Designing a minibinder against hydroxyisourate hydrolase

The binder covers a patch of strands and loops on a hydroxyisourate hydrolase from Burkholderiales. Exposed leucines lie on the strands, while the surrounding loops offer aromatic rings and hydrogen-bonding groups. The binder, 66 residues long, meets this surface with an N-terminal loop and two helices.

Target sequence: MHDDHDPGFNAARRRFGLQSITLGGSALLAGNALAAGPATAPAPNQTAGPVQQGGLSPRLTMHALDTWHGTPAAGMRVDMYRVENGQPRLLQTVTLAANGRSEPPLLLGDAYRTGTYELVLHVDEYFAARKASLPQPLFLSKIPLRLRVTDASQRIHLPVLFGPWSYNYYRGS

Starting binder: QDLFDHFDINDPYLGKFLQDNKENYLRLAEDKAQSPMQREYFFRLYRMFKRWLAKYREKKQQQQQQ

A model of the two together, with the target as the first chain:
Amino acid sequence: MHDDHDPGFNAARRRFGLQSITLGGSALLAGNALAAGPATAPAPNQTAGPVQQGGLSPRLTMHALDTWHGTPAAGMRVDMYRVENGQPRLLQTVTLAANGRSEPPLLLGDAYRTGTYELVLHVDEYFAARKASLPQPLFLSKIPLRLRVTDASQRIHLPVLFGPWSYNYYRGS
Amino acid sequence: QDLFDHFDINDPYLGKFLQDNKENYLRLAEDKAQSPMQREYFFRLYRMFKRWLAKYREKKQQQQQQ
Repeated sequence: MHDDHDPGFNAARRRFGLQSITLGGSALLAGNALAAGPATAPAPNQTAGPVQQGGLSPRLTMHALDTWHGTPAAGMRVDMYRVENGQPRLLQTVTLAANGRSEPPLLLGDAYRTGTYELVLHVDEYFAARKASLPQPLFLSKIPLRLRVTDASQRIHLPVLFGPWSYNYYRGS
Repeated sequence: QDLFDHFDINDPYLGKFLQDNKENYLRLAEDKAQSPMQREYFFRLYRMFKRWLAKYREKKQQQQQQ
């Protein structure tokens, strides 16, 4: 059976969805609670983010930290897509700054709209450019991060940690 | 080169994120089905998250003492 049709694999990832933390290839099932369906639908604009935000205007930002070398992922290429009706459309390609951040923000102002987005981190190109001594072929070549903006009045920051055999990210602020 | 400085200590999810990943990477590092190179890397991650969690707790305590 394909992974798309394997309920066990999908069930293993549900805990992370509620906490906005995902580990590639290793699902954190701490607590081992199958999500009972939500008892009630949340009120609009209360779905996954912090209730209060101050400071910066609404925006989507990210940074990536390389846990193999212990540095920010300076120079990594990241593709950003908007996904509509299951179809990805490339919005932009960025190169992460020296501190591993997307600069300028990935989405800002009128471009920051509700909807589904996907980031693709080209970790294979990044590790190759750093001449990392890793077994070939790489276990992780591209890291896809699918997310949904449900309230464009709230900023989202995506801290990403990655290495040759695992990655983590979560919704920060 | 302290990756901890890239975390926002005021993020309400950070403490649990650090704790859970410390525990997860210890389990992965002890998994005999993993290659020795992967296990060594997972031990490094465990030590990173352990150190980061300790720094996080220290900084939160300092905030409470202000």

All structures and outcomes here come from a structural model, so they are plausible predictions that no experiment has checked. Each mutant is made from the running best, initially the starting binder, and compared with it.

The first mutant combines F7M, Q38N, Y41F and L45H. Binder F7 touches target L65 and L161, Q38 touches W165, and L45 touches T67; binder Y41 hydrogen-bonds to target T67 and rests against W68, P164 and W165. Scoring places this mutant far below the running best. No reliable pose emerges, and no single mutation can be blamed.

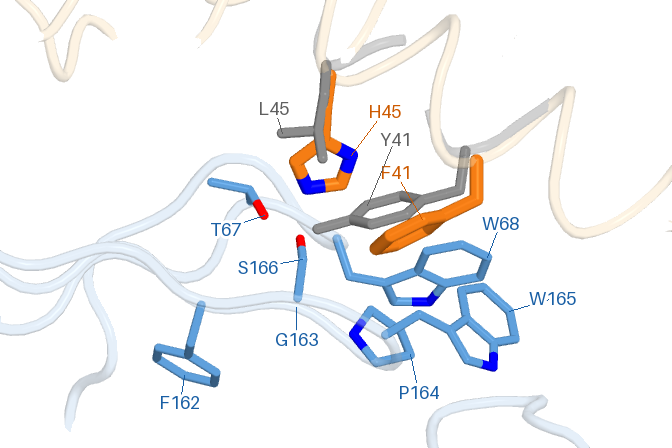
Y41F and L45H overlaid on the earlier pose near target T67, W68 and W165, with old side chains gray, new ones orange and target residues blue. Throughout, dashed lines are the polar contacts of just the one model drawn; some don't hold up in repeat predictions, and the text doesn't count them.

M37L changes a helix 2 methionine that touches target W68, P135 and W165. The result is likely on par with the running best. Leucine keeps P135 and W165, suggesting that this position need not reach W68.

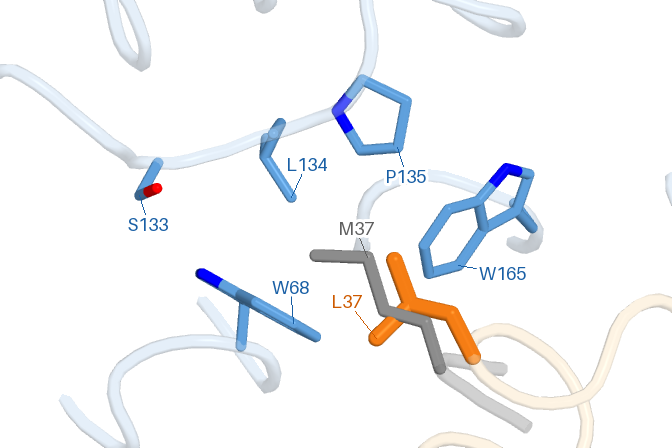
M37L with target W68, P135 and W165.

Q1S alters the binder's first residue, which has no steady target contact. It seems to leave predicted affinity intact. Serine only grazes target G70, so this end probably contributes little.

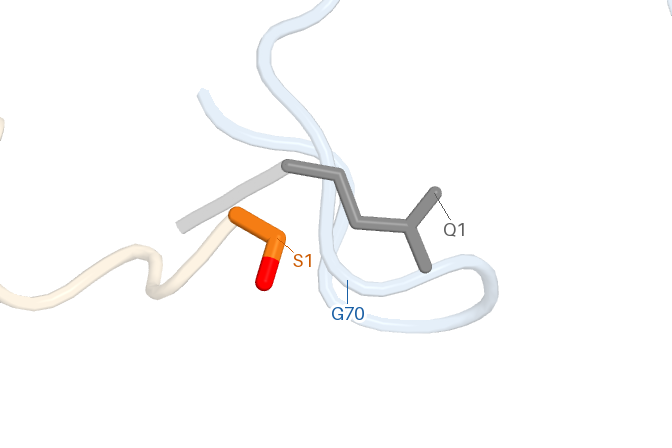
Q1S with target G70.

Next come D20L, L28Q, Q38V and F42N together. Binder D20 brushes target Q19, L28 has no lasting contact, and Q38 and F42 both touch target W165. The model places the mutant below the running best. Binder L20 brushes target L23, Q28 stays free, and V38 still meets W165, but N42 loses that contact. The missing ring is a plausible but unisolated cause.

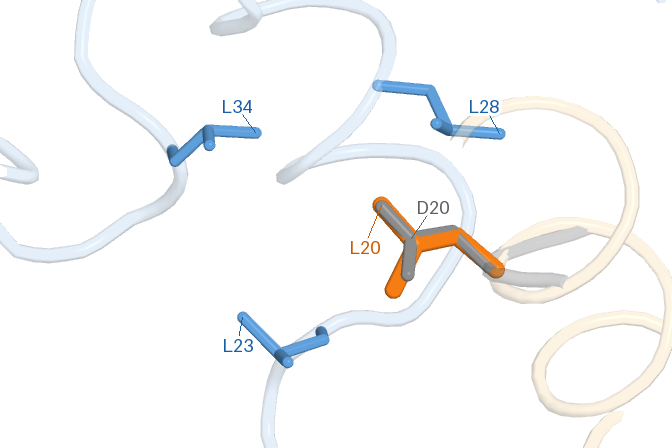
D20L with target L23, L28 and L34, the old binder overlaid on the new pose.

Q38V alone replaces the glutamine lying against target W165. It is likely about as good a binder as the running best. Valine keeps that contact, so the amide appears dispensable, and the previous setback more likely involves the other mutations.

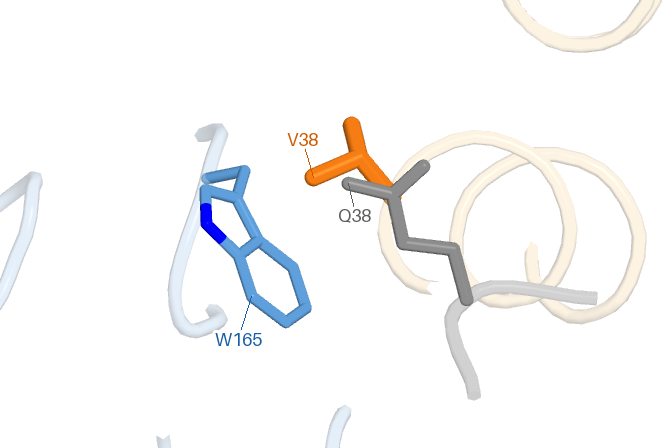
Q38V with target W165.

L3W enlarges a loop residue that touches target L65, G70 and T71. Predicted affinity seems unchanged. Tryptophan reaches target H63, L65 and P72, but the pose moves and binder H6 loses L65 and P72, so gains and losses may cancel.

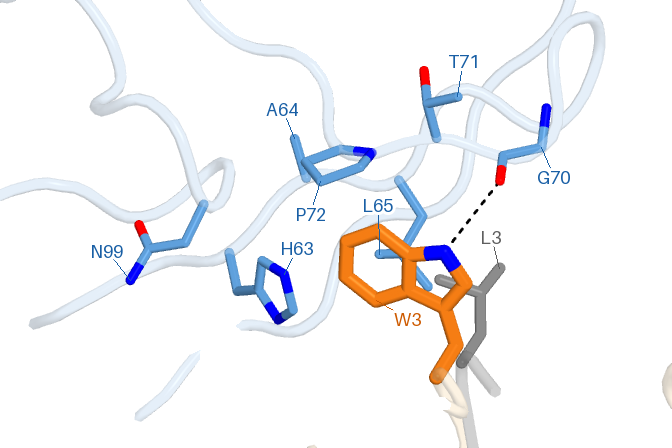
L3W with target H63, L65, G70, T71 and P72.

Y13N replaces a helix 1 tyrosine that rests against target Y170. Scoring places it above the running best, and it is carried forward. Asparagine still touches Y170 and adds a hydrogen bond to the backbone of target R171, while binder D8 and D11 pick up target S173. A short polar side chain probably suits the exposed backbone of this tail.

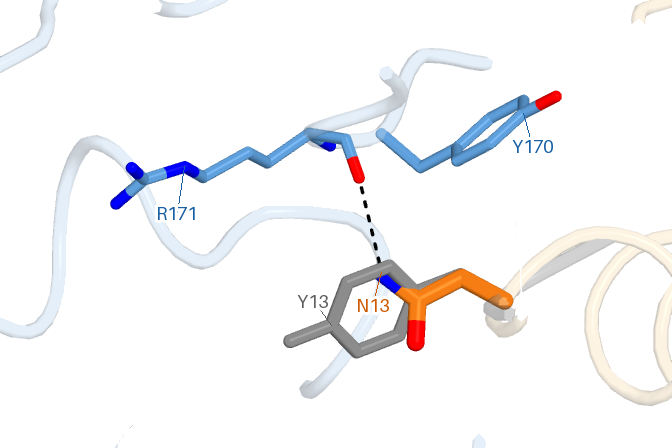
Y13N with target Y170 and R171.

Y41V shrinks the tyrosine that hydrogen-bonds to target T67 and touches W68, P164 and W165. This is likely a poorer binder than the running best. Valine retains only W165, apparently lacking the reach to span these loops, and has no hydroxyl for T67.

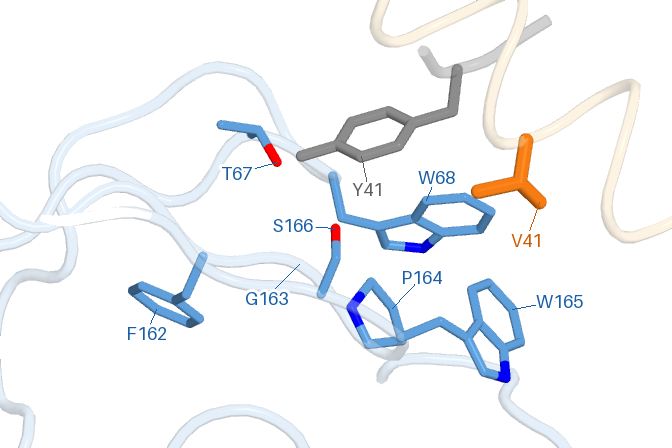
Y41V with target T67, W68, P164 and W165.

H6Y changes a loop histidine lying against target L65 and P72. It seems to enhance predicted affinity and joins the running best. Tyrosine keeps those contacts and also reaches target G49, P50 and N99. Its longer side chain probably covers this site more fully, even though binder D8 and D11 let go of S173.

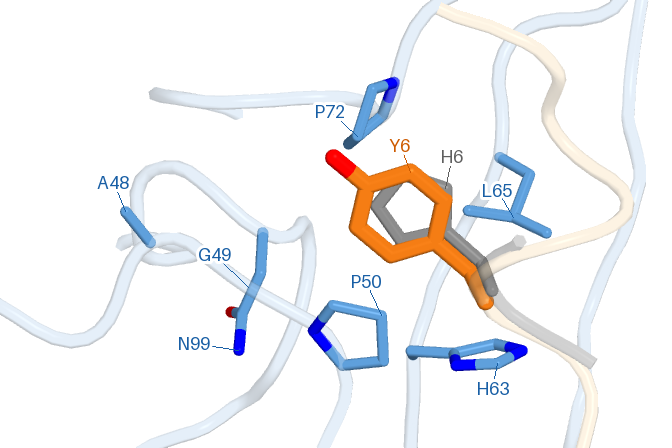
H6Y with target G49, P50, L65, P72 and N99.

D5I replaces a loop aspartate that only skims target P50. The calculation puts it far below the running best. The backbone of binder I5 hydrogen-bonds to target R101, and binder L3 loses target L65, G70 and T71. A branched hydrophobic residue here may rearrange the loop at the expense of its existing fit.

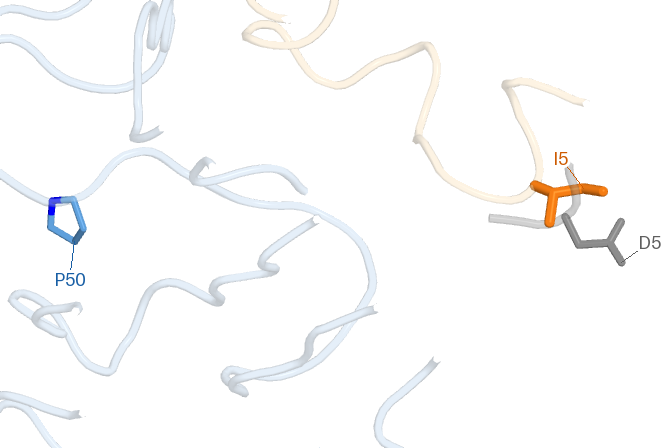
D5I with target P50.

F7L trims the phenylalanine that touches target L65 and L161. It is likely a better binder than the running best, and is kept. Leucine only brushes target H63, L65, L161 and Y170, but on helix 1, L14 gains target Y170, F17 gains Y169, and N21 nestles against N168. Less bulk may let that helix settle closer.

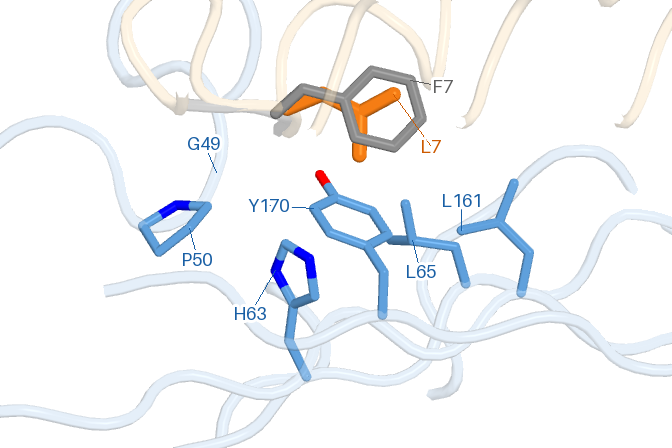
F7L with target H63, L65, L161 and Y170.

L45M swaps a helix 2 leucine that rests against target T67. Modelled affinity seems to hold steady. Methionine makes the same contact, so either nonpolar side chain appears adequate.

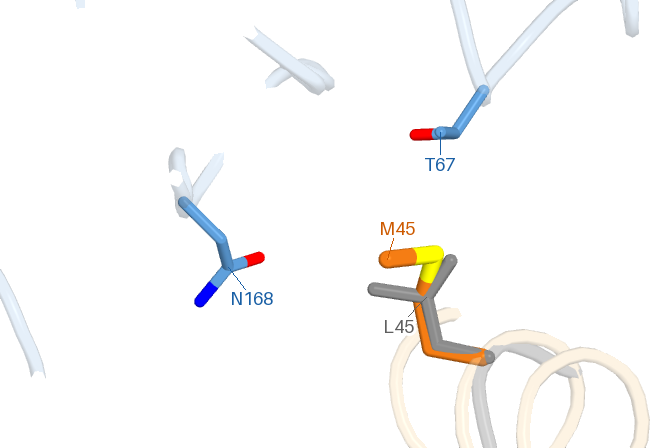
L45M with target T67 and N168.

Y6A removes the ring that now touches target L65, P72 and N99. Scoring places it below the running best. Alanine reaches only L65, and binder L14 loses target Y170. Together with H6Y, this suggests that position 6 benefits from a long aromatic side chain.

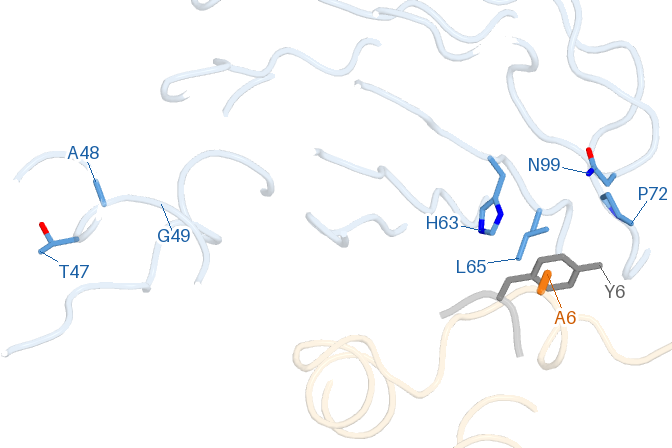
Y6A with target L65, P72 and N99.

K16S, Q34N, M37L and F43W arrive together. Of the old residues, only M37 steadily touches the target, at W68, P135 and W165. The combination is likely a better binder than the running best, and all four mutations are kept. Binder L37 holds target P135 and W165, while the others still make no steady contact. M37L alone was neutral earlier, and the contacts leave this gain unexplained.

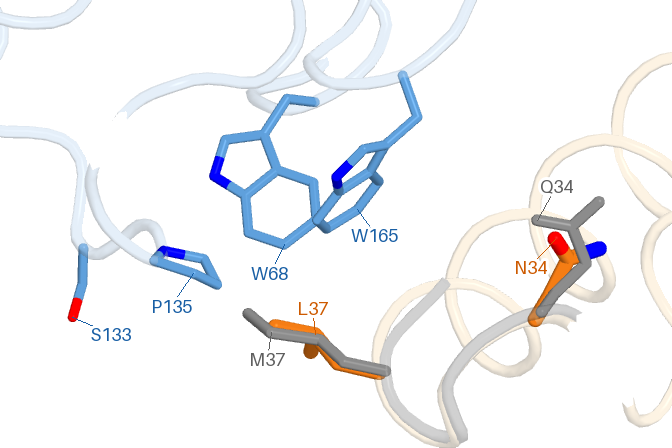
M37L and Q34N with target W68, P135 and W165.

The next mutant carries L7F, N13E, R27Q and F42Y. Binder L7 lightly touches the surface around target L65 and L161, N13 touches Y170 and bonds to the R171 backbone, R27 is free, and F42 lies against W165. The set seems to diminish predicted affinity. Binder F7 meets target L161 and Q27 stays free, but E13 loses the backbone bond and Y42 only grazes W165 and S166. Undoing earlier gains at positions 7 and 13 may contribute, though the effects cannot be separated.

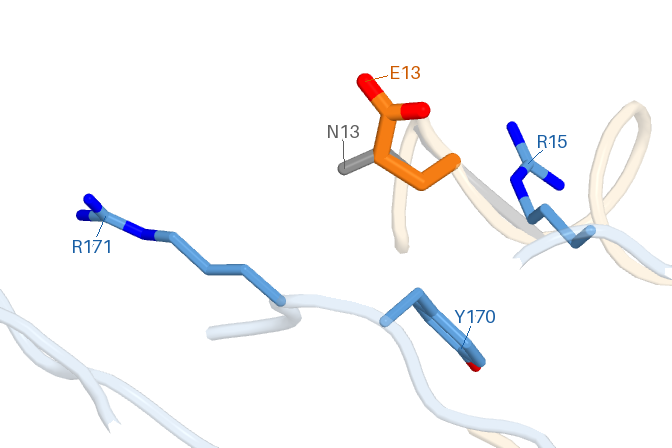
N13E with target R15, Y170 and R171.

F42K puts a charged side chain in place of the ring against target W165. The model ranks it below the running best. Lysine finds no steady contact, and binder Y25 loses its packing against target S166. As the mutants containing F42N and F42Y also hint, a nonpolar ring seems to suit this tryptophan best.

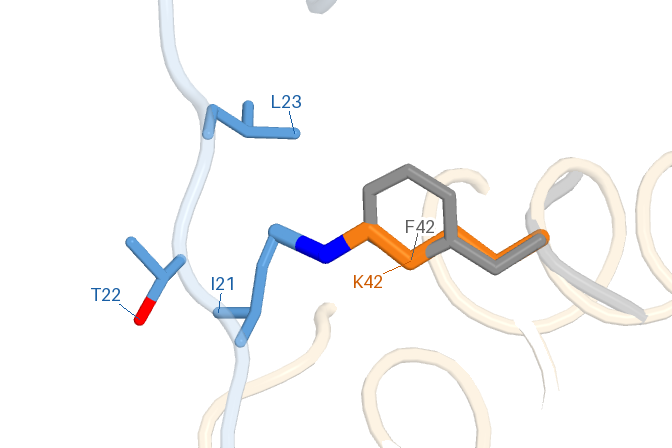
F42K with target I21, T22 and L23.

D11A replaces a loop aspartate that lightly touches the target's tail from Y170 to S173. It is likely a far poorer binder than the running best. Alanine contacts target G172, but binder N13 loses its bond to R171, and Y6 loses target G49 and P50. Aspartates just before a helix often stabilize its start, so D11 may position its neighbours despite its faint contacts.

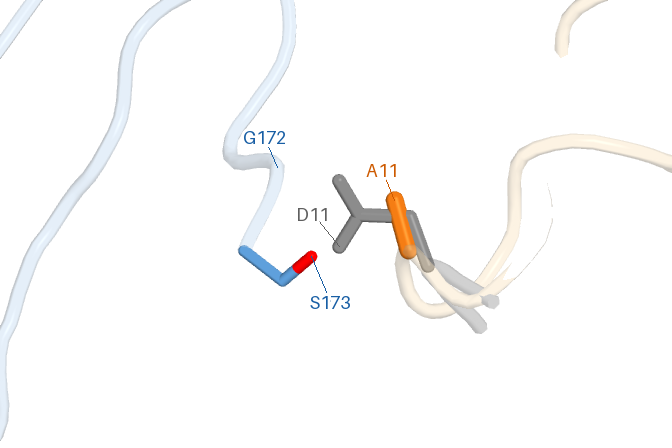
D11A with target G172 and S173.

Another mutant joins D11A with L14A, F17Y and Y25D. Binder D11 skims the target's tail, L14 touches Y170, F17 touches L161 and N168 through Y170, and Y25 hydrogen-bonds to S166 and N168. Predicted affinity seems to fall sharply. The model cannot place this binder with confidence. D11A is already very costly alone, so little can be inferred about the other mutations.

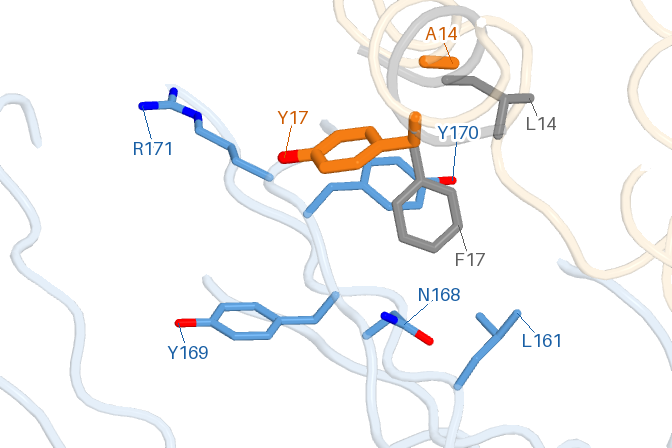
F17Y and L14A overlaid on the earlier pose near target L161, N168, Y169 and Y170.

D11K, N21L, L45I and M48I are tried together. Binder D11 skims the target's tail, N21 hydrogen-bonds to N168, L45 touches T67, and M48 brushes T67 and L161. Scoring places the mutant far below the running best, with no dependable pose. Reversing the charge at position 11 and removing the amide at 21 are both plausible causes, but neither is isolated.

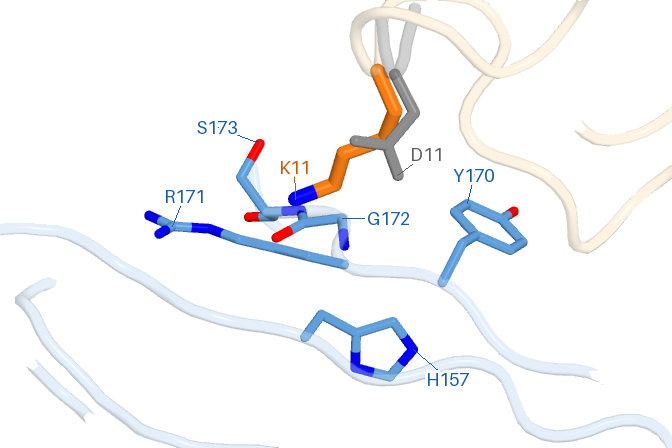
D11K overlaid on the earlier pose near target Y170, R171, G172 and S173.

The overall best design carries H6Y, F7L, Y13N, K16S, Q34N, M37L and F43W. It is predicted to be a far better binder than the start, and its interface is modelled with confidence.

Final binder: QDLFDYLDINDPNLGSFLQDNKENYLRLAEDKANSPLQREYFWRLYRMFKRWLAKYREKKQQQQQQ

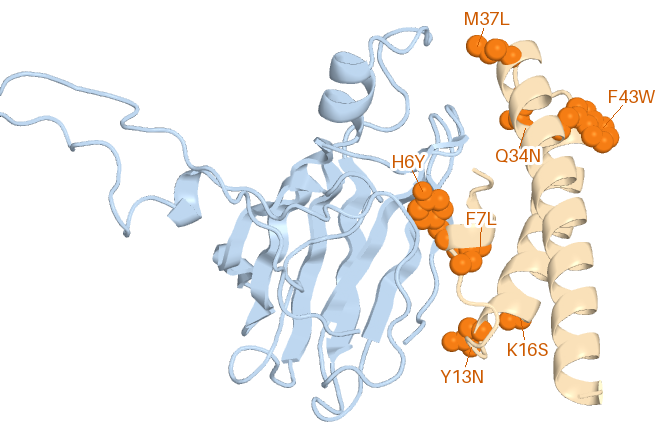
The final complex, with the target pale blue, the binder pale orange and side chains that differ from the start as orange spheres.

Around target L65 and P72, the predictions favor a long aromatic at binder position 6, leucine over phenylalanine at 7, and leucine or tryptophan at 3. Along the target's tail, they favor aspartate at 11 and asparagine at 13, which bonds to the R171 backbone. Binder L14, F17, N21 and Y25 cover target S166 to Y170, and F49 and W52 cover L161, though none is tested alone. Around target T67, W68 and W165, the predictions favor tyrosine at 41 and phenylalanine at 42, with methionine or leucine at 37 and 45, and glutamine or valine at 38. They argue against shrinking the rings at 6 and 41, putting lysine at 42, or trading the loop aspartates at 5 and 11 for nonpolar residues, however slight their contacts look.